Nanobody design against endoribonuclease YoeB

The site on endoribonuclease YoeB from Actinomycetes is mostly helical, with aromatic and aliphatic side chains lying among charges of both signs. A binder faces the problem of covering the nonpolar surface without burying polar groups unpartnered. Every structure and binding outcome here is computed by a prediction model rather than measured.

Target sequence: MARGNHGVGSRSHPLPTARSRPTPGPWDENAWDDYLWWQAQDRKVLRRINTLLTDIQRNGNDGIGKPEALKHDFAGYWSRRITDEHRLVYKIHANEIRVAACRYHYG

Starting nanobody (VHH): QVQLQESGGGLVQAGGSLRLSCAASGRTSSIKIMGWFRQAPGTEREFVAAIRWSSGNTYYADSVKGRFTISIDKAKNTVYLQMNSLKPEDTAVYYCAAIALEGGYLPTEYWGQGTQVTVSS

The two are predicted to dock like this:
Amino acid sequence: MARGNHGVGSRSHPLPTARSRPTPGPWDENAWDDYLWWQAQDRKVLRRINTLLTDIQRNGNDGIGKPEALKHDFAGYWSRRITDEHRLVYKIHANEIRVAACRYHYG
Amino acid sequence: QVQLQESGGGLVQAGGSLRLSCAASGRTSSIKIMGWFRQAPGTEREFVAAIRWSSGNTYYADSVKGRFTISIDKAKNTVYLQMNSLKPEDTAVYYCAAIALEGGYLPTEYWGQGTQVTVSS
């Protein structure tokens, strides 16, 4: 299983925001790798991700996909449910939507 | 807007090779991903390969791994698909696709017109 999500349930690796100095741009590199992975694996899931992103643009943190504020190391981030196993993790900041991940979920 | 123009399709015998090209024009600075899909009659459009514009990271469908290679030329805003060891099952219309972040946050898909690849046995 990619990213070490074997045998224990939720993903153990923290989001890389503290390790990656922000560059101008709305998506983390890890999130683009997740998006590309879905493009290769299952475009129905990719279409779901796109639907969630459109909803976030329109509704902020009050929309579809069971928006949930994340805690601890991910304070300030929110999640939307892609599937039972996968989450779209994002943050709205300064009129931008920063996408941090769209594969696995963070517990 | 982004416009995509494919070229390089044609008829080739099984075992042969073709190289597809896709030139992007318009607001190309917003492009994040380019790739190739294909569609045979009566089927859904199927992922073939994709490449991240900035990093050069690539992904391939299992059915083409080891035979097809995707690459980019950033100076020409062009993506290529080198198709080797072609099989009749590769026969399809091949579509270039680009994913861009217009408006800053939302992926937008752009598609070319398609180029026919026919592999005869």
């Amino acid at each position: 299983m990619a990213r070490g999500n074997h045998g224990v349930g939720s993903r153990s690796h923290p989001l890389p925001t503290a390790r990656s100095r922000p560059t101008p741009g709305p998506w983390d590199e890890n999130a683009w790798d997740d998006y590309l992975w879905w493009q290769a694996q299952d475009r129905k899931v990719l279409r779901r991700i796109n639907t969630l992103l459109t909803d976030i643009q329109r509704n902020g943190n009050d929309g579809i996909g069971k928006p949930e504020a994340l805690k601890h190391d991910f304070a300030g981030y929110w999640s939307r449910r892609i599937t039972d196993e996968h989450r779209l993790v994002y943050k709205i900041h300064a009129n931008e939507i920063r996408v941090a991940a769209c594969r696995y979920h963070y517990g | 807007q982004v416009q995509l123009q494919e070229s390089g399709g044609g008829l080739v015998q099984a075992g042969g090779s073709l190289r597809l090209s896709c030139a992007a024009s318009g607001r190309t600075s917003s492009i994040k991903i380019m790739g190739w899909f294909r569609q045979a009659p009566g089927t859904e459009r199927e992922f073939v390969a994709a490449i991240r514009w900035s990093s050069g990271n690539t992904y391939y469908a299992d059915s083409v791994k080891g035979r097809f290679t995707i690459s980019i030329d950033k100076a020409k805003n062009t993506v290529y698909l080198q198709m080797n060891s072609l099989k009749p099952e590769d026969t399809a219309v091949y579509y270039c696709a680009a994913i861009a972040l217009e408006g800053g946050y939302l992926p937008t898909e752009y598609w070319g017109q398609g180029t026919q690849v026919t592999v005869s046995s």

Residues are numbered sequentially along each chain, not by an antibody scheme. Each variant makes one substitution in the binder and is compared with the parent sequence, the best design up to that point.

Variant 1. With tryptophan in place of Lys32 in CDR1, the interface is predicted to bind far worse. The lysine lies against the target's Trp32, whereas the variant cannot be placed with confidence. A slender, flexible chain may fit beside that ring where a second rigid indole does not.

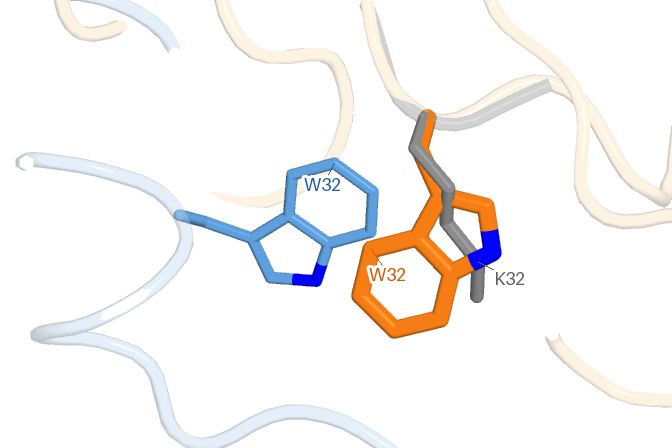
Tryptophan in place of Lys32 near target Trp32, with the variant laid onto the parent's pose (old side chain gray, new one orange, target residues blue). Each close-up shows one of several predicted models, with close polar atoms joined by dashes; the text goes by what most predictions agree on, which may be fewer bonds.

Variant 2. With isoleucine in place of Glu109 in CDR3, the binder loses predicted affinity. The glutamate forms a salt bridge with the target's Arg43, and the isoleucine variant has no reliable pose. A purely nonpolar side chain presumably leaves this polar part of the site without a partner.

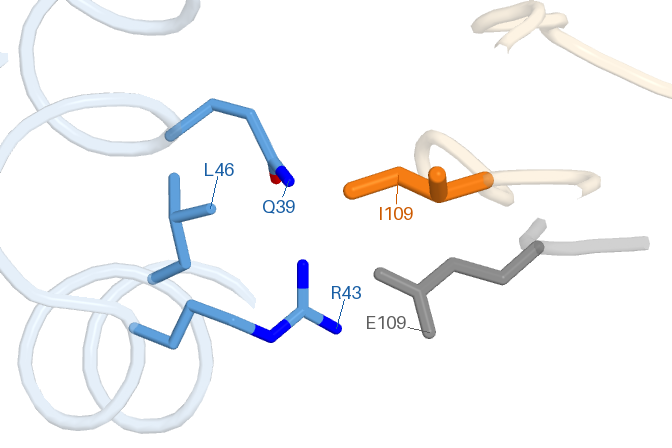
Isoleucine in place of Glu109, with target Gln39, Arg43 and Leu46.

Variant 3. The computed outcome for methionine in place of Ile99 in CDR3, relative to the parent sequence, is a loss. Isoleucine rests on the target's Tyr35, and methionine keeps that contact while also reaching Gln39. The contacts do not explain the loss, though ordering a more flexible side chain may carry a cost.

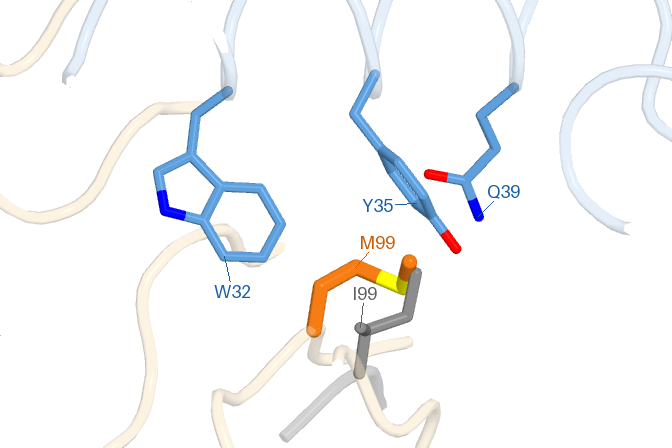
Methionine in place of Ile99, with target Trp32, Tyr35 and Gln39.

Variant 4. Introduce tyrosine in place of Ile99 and the model shows no real shift in binding. Tyrosine gives up the target's Tyr35, lying instead against its Gln39 and hydrogen bonding to its Arg43, while the binder's Pro107 gains contact with target Trp32. The new interactions seem to offset the lost one.

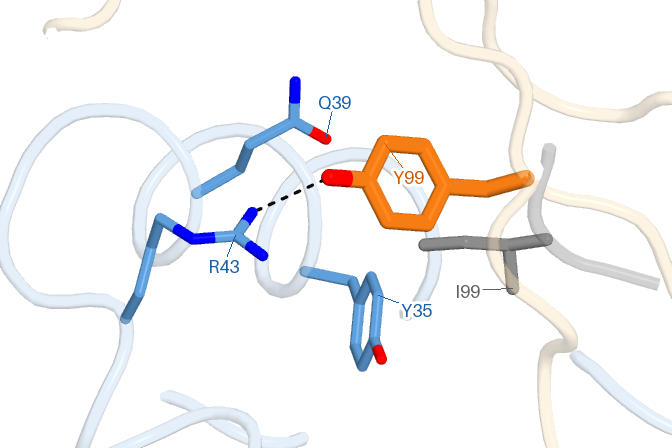
Tyrosine in place of Ile99, with target Tyr35, Gln39 and Arg43.

Variant 5. Arginine in place of Gly103 in CDR3 is expected to leave the binder about as able to bind the target. Neither residue makes lasting contact, so the added charge probably faces solvent. The binder's Tyr105 loses its backbone hydrogen bond to target Trp27 and its contact with Ile97, at no evident cost.

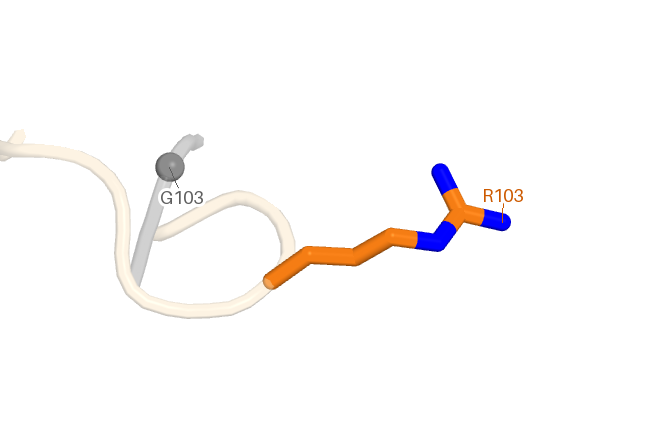
Arginine in place of Gly103, with the parent laid onto the variant's pose and no target residue near enough to draw.

Variant 6. With tyrosine in place of Gly104 in CDR3, the modelled interface binds much as before. Glycine only grazes the target's Pro26, while tyrosine hydrogen bonds through its backbone to target Gln57. The binder's Tyr105 again loses its links to target Trp27 and Ile97, suggesting a loop that trades contacts without net benefit.

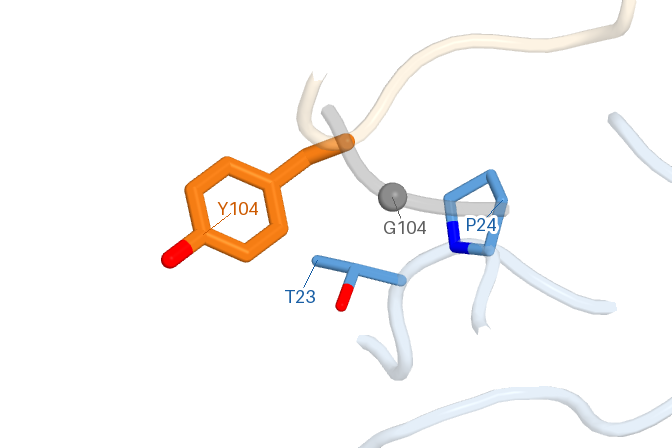
Tyrosine in place of Gly104, with target Thr23 and Pro24.

Variant 7. With aspartate in place of Tyr105 in CDR3, the binder roughly keeps its predicted affinity. Tyrosine lies against the target's Pro26 and Ile97 and makes the backbone bond to Trp27. Aspartate merely brushes target Trp27, Gln57, Asn95, Glu96 and Ile97. Since so different a residue does as well, the tyrosine apparently contributes little overall.

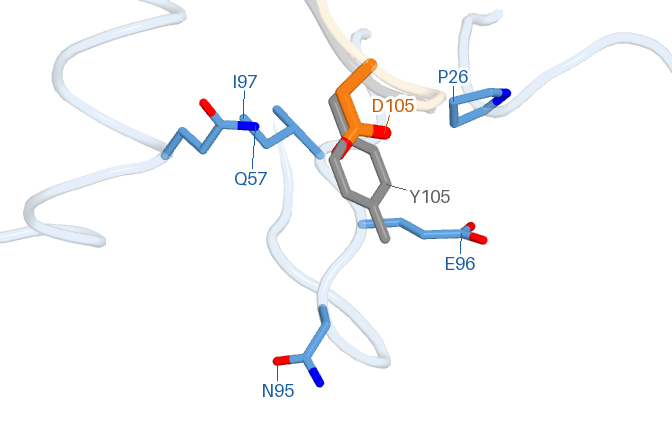
Aspartate in place of Tyr105, with target Pro26, Gln57, Asn95, Glu96 and Ile97.

Variant 8. For phenylalanine in place of Pro107 in CDR3, the predicted outcome against the parent sequence is a large loss. Proline nestles among the target's Trp27, Tyr35 and Leu53, and with phenylalanine the model finds no convincing arrangement. This hydrophobic hollow is probably too small for an aromatic ring.

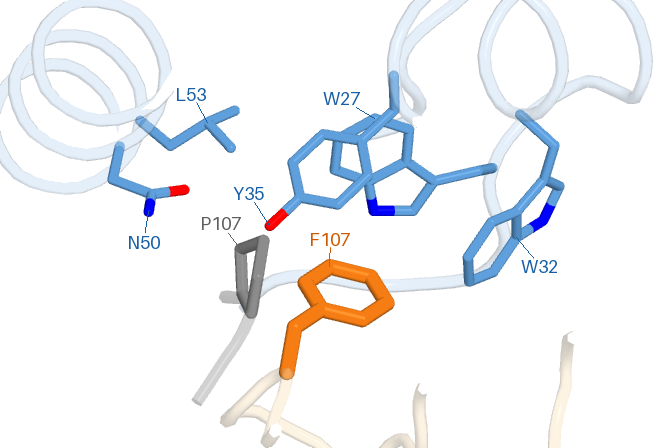
Phenylalanine in place of Pro107, with target Trp27, Trp32, Tyr35, Asn50 and Leu53.

Variant 9. Put valine in place of Leu101 in CDR3 and computed binding hardly moves. Leucine spans the target's Pro26, Trp27 and Trp32, while the shorter valine reaches only Trp32. The binder also loses the contact of Ile33 with target Trp32 and the backbone bond from Tyr105 to target Trp27. The contacts do not reveal why these losses are tolerated.

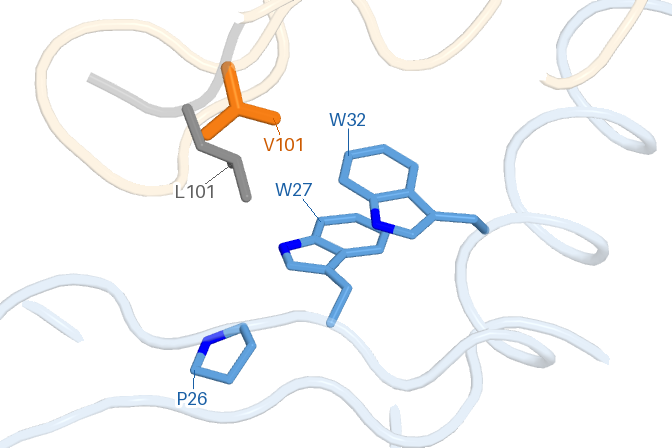
Valine in place of Leu101, with target Pro26, Trp27 and Trp32.

Variant 10. Isoleucine in place of Pro107 is predicted to leave the binder about equally able to bind. It meets the same target residues as proline: Trp27, Tyr35 and Leu53. The binder's Gly104 gains a backbone-to-backbone hydrogen bond with target Ile97, and its Tyr105 reaches target Thr54. Binder Phe37, Tyr105 and Leu106 lose their links to target Gln39, Trp27 and Leu53, respectively. In this parent, the loop seems able to adjust around an aliphatic replacement.

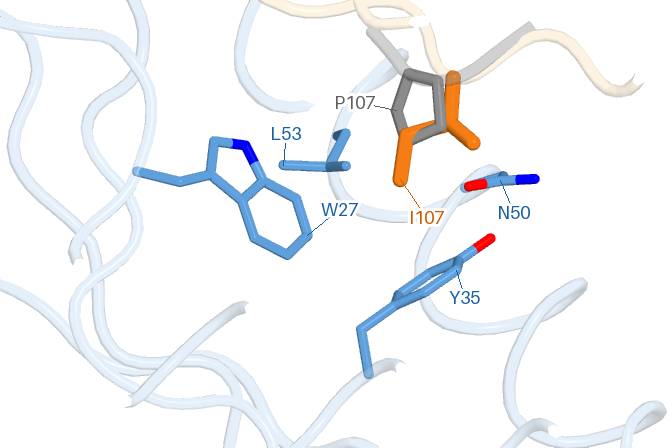
Isoleucine in place of Pro107, with target Trp27, Tyr35, Asn50 and Leu53.

Variant 11. With histidine in place of Gly104, the interface is expected to bind about the same. Glycine's faint touch on target Pro26 gives way to no persistent contact, and the binder's Tyr105 loses its backbone bond to target Trp27. As with tyrosine here, the ring appears to find nothing useful to grip.

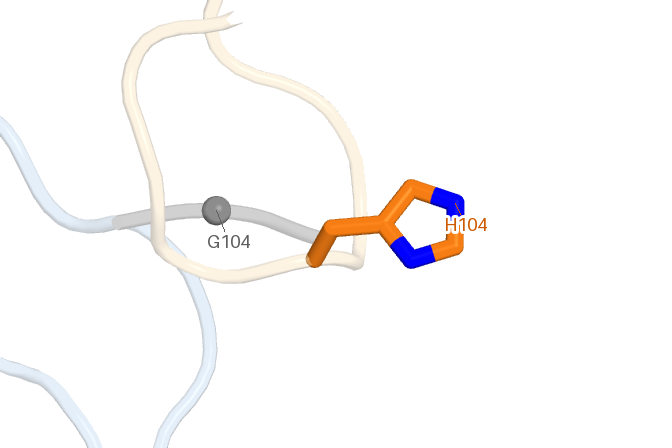
Histidine in place of Gly104, with the parent laid onto the variant's pose and no target residue near enough to draw.

Variant 12. With tyrosine in place of Glu109, the binder retains about the same modelled affinity. The salt bridge to target Arg43 is replaced by a hydrogen bond to target Gln39, and the binder's Glu44 now pairs with the arginine. Set beside the isoleucine result, this suggests that the acid is replaceable provided the site's polar groups still find partners.

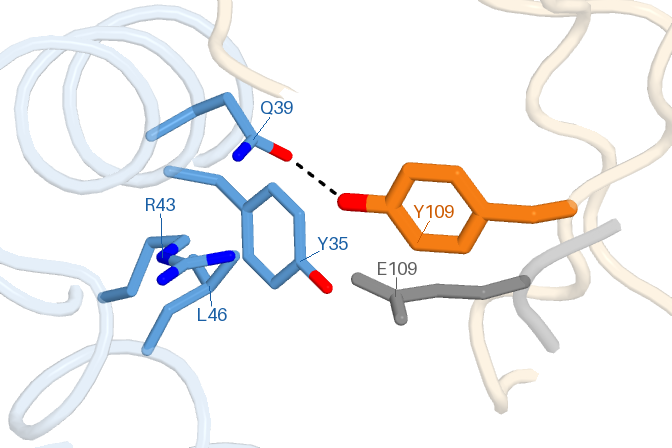
Tyrosine in place of Glu109, with target Tyr35, Gln39, Arg43 and Leu46.

Variant 13. The predicted outcome for asparagine in place of Arg52 in CDR2 is roughly a wash. Arginine forms salt bridges with the target's Glu29 and Asp33 and leans on Glu29 and Trp32, whereas asparagine only hydrogen bonds to Asp33. Exposed salt bridges often yield little once the cost of shedding water is paid, which may apply here.

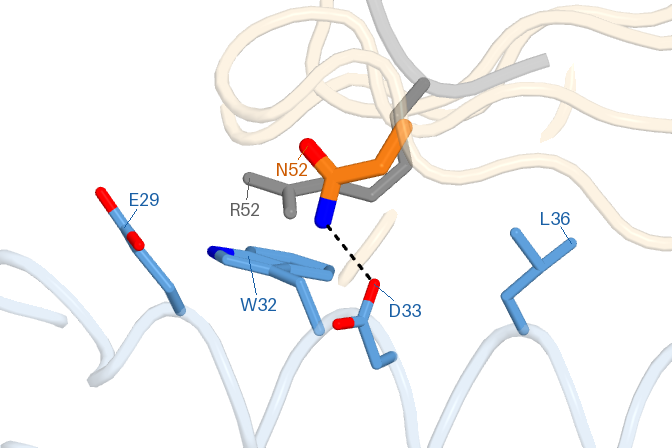
Asparagine in place of Arg52, with target Glu29, Trp32, Asp33 and Leu36.

Variant 14. Introduce tryptophan in place of Pro107 and predicted binding declines steeply. Proline's seat among target Trp27, Tyr35 and Leu53 gives way to a complex with no dependable pose. Together with the phenylalanine result, this points to a size limit in the hollow.

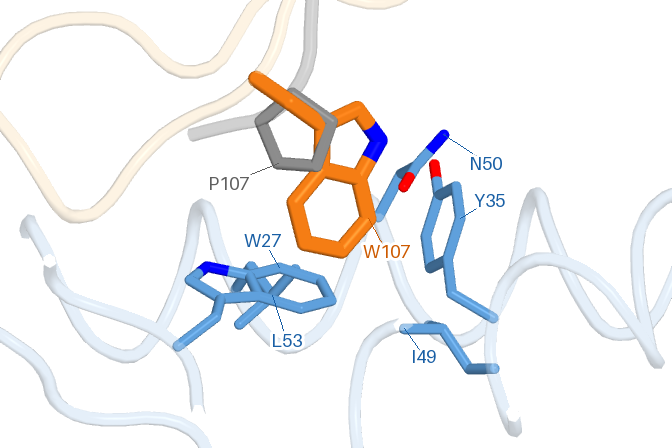
Tryptophan in place of Pro107, with the variant laid onto the parent's pose near target Trp27, Tyr35, Ile49, Asn50 and Leu53.

Variant 15. Valine in place of Leu106 in CDR3 is predicted to make the binder better able to bind the target. Leucine contacts only the target's Leu53, while valine meets Asn50, Leu53 and Thr54, although the binder's Tyr105 loses its backbone bond to target Trp27. The shorter, branched side chain may let the loop sit closer to this helix. This variant becomes the parent sequence.

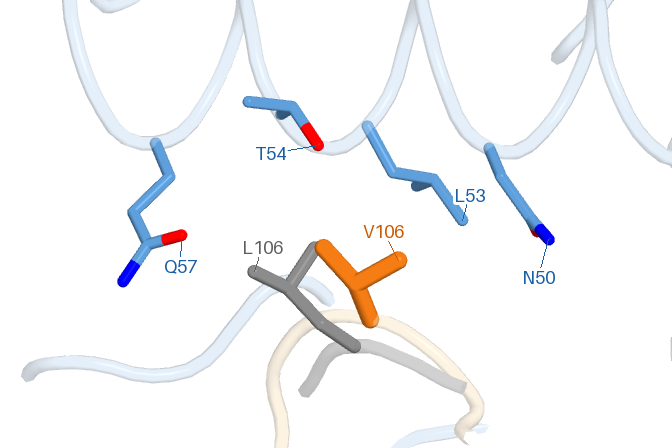
Valine in place of Leu106, with target Asn50, Leu53, Thr54 and Gln57.

Variant 16. With phenylalanine in place of Tyr105, the computed interface binds better. In the Val106 parent, tyrosine lies against the target's Gln57 and Asn95 and hydrogen bonds to the Asn95 backbone. Phenylalanine settles among target Pro26, Leu53, Ile56, Gln57 and Ile97 and restores the backbone bond to Trp27, while the binder's Val106 lets go of target Asn50. Without a hydroxyl to satisfy, the ring can probably bury itself in this largely nonpolar pocket, as neither tyrosine nor aspartate readily could. This variant, carrying both Val106 and Phe105, becomes the parent sequence.

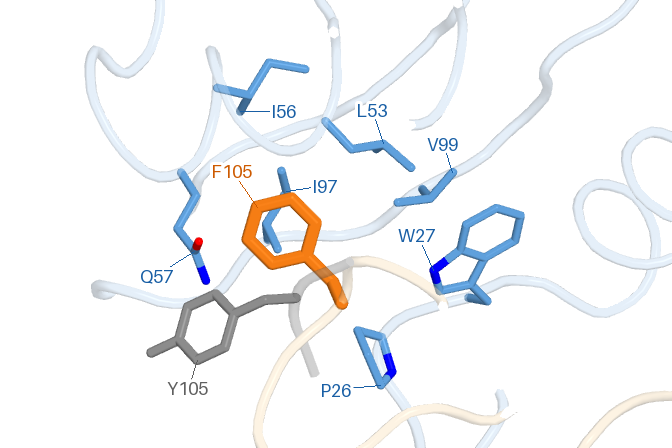
Phenylalanine in place of Tyr105, with target Pro26, Trp27, Leu53, Ile56, Gln57, Ile97 and Val99.

Variant 17. With lysine in place of Arg52, the binder's expected affinity holds about steady. Lysine preserves the salt bridges to target Glu29 and Asp33 and the packing against Asp33 and Leu36, but exchanges contact with Trp32 for a hydrogen bond to the Glu29 backbone. The binder's Ala50 gains target Leu36, its Ile99 gains target Trp32 and Gln39, and its Asn57 loses a hydrogen bond to target Asp33. The acidic patch seems to accept various hydrogen bond donors.

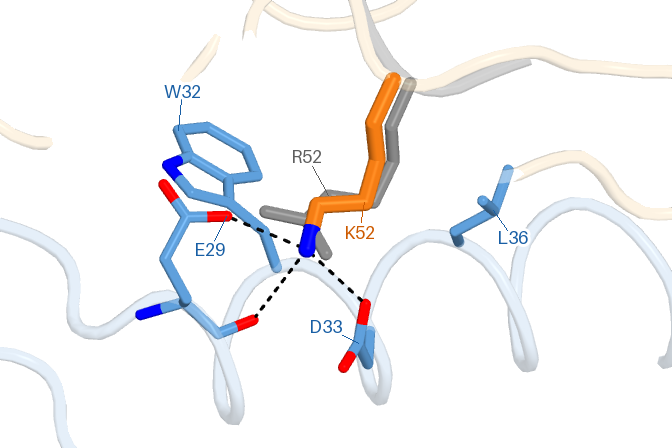
Lysine in place of Arg52, with target Glu29, Trp32, Asp33 and Leu36.

Variant 18. For valine in place of Pro107, the modelled outcome relative to the parent sequence is a large loss. Proline here contacts target Trp27, Trp32 and Tyr35, and valine misses Trp32. The binder's Phe105 gains target Glu96, but its Ser54 and Asn57 lose hydrogen bonds to target Glu29 and Asp33, and its Tyr59 leaves target Ala40. Bulk is an unlikely cause, since the larger isoleucine is tolerated in the starting sequence. The loop carrying Phe105 and Val106 may depend more on proline's fixed backbone.

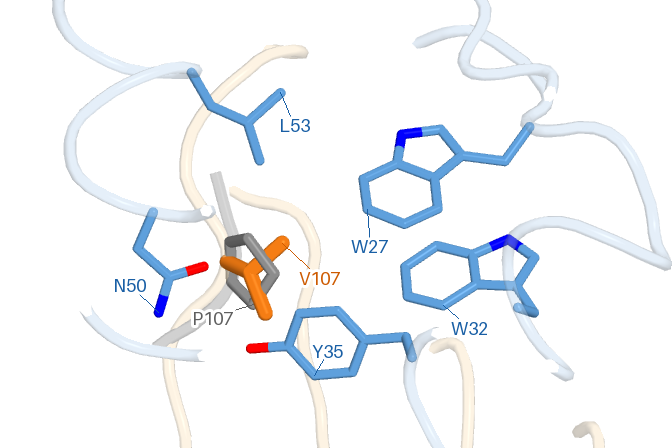
Valine in place of Pro107, with target Trp27, Trp32, Tyr35, Asn50 and Leu53.

The best design overall is variant 16, with phenylalanine in place of Tyr105 and valine in place of Leu106. It is predicted to bind far better than the starting nanobody, and its interface is modelled with confidence.

Final sequence: QVQLQESGGGLVQAGGSLRLSCAASGRTSSIKIMGWFRQAPGTEREFVAAIRWSSGNTYYADSVKGRFTISIDKAKNTVYLQMNSLKPEDTAVYYCAAIALEGGFVPTEYWGQGTQVTVSS

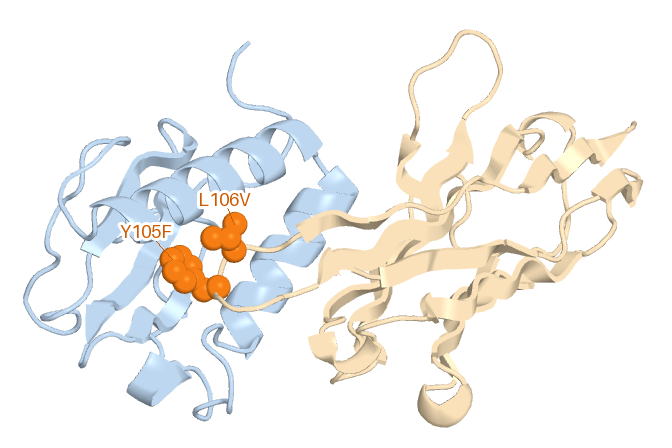
The whole final complex, with the target pale blue, the binder pale orange and the side chains that differ from the start as orange spheres.

The predictions favor a closely fitted, nonpolar stretch of CDR3. Binder position 105 does best with phenylalanine in the pocket around target Pro26, Leu53, Ile56 and Ile97, a gain seen with Val106 already present. Position 106 prefers compact valine against target Leu53, and position 107 is safest as proline against target Trp27, Trp32 and Tyr35.

Around this core, the predictions favor keeping the binder's slender Lys32 on target Trp32, isoleucine or tyrosine at 99, and a polar partner at 109 for target Arg43 or Gln39. Arginine, lysine and asparagine all serve at 52, opposite target Asp33. Binder Ile33, Phe37, Phe47, Ser54, Asn57, Tyr59 and Trp111 also contact the target but are untested. Leu101 can be shortened, and larger side chains at 103 or 104 bring no predicted benefit. The substitutions to avoid in the binder are aromatic rings at 107, valine at 107 in the final loop, tryptophan at 32, methionine at 99 and isoleucine at 109.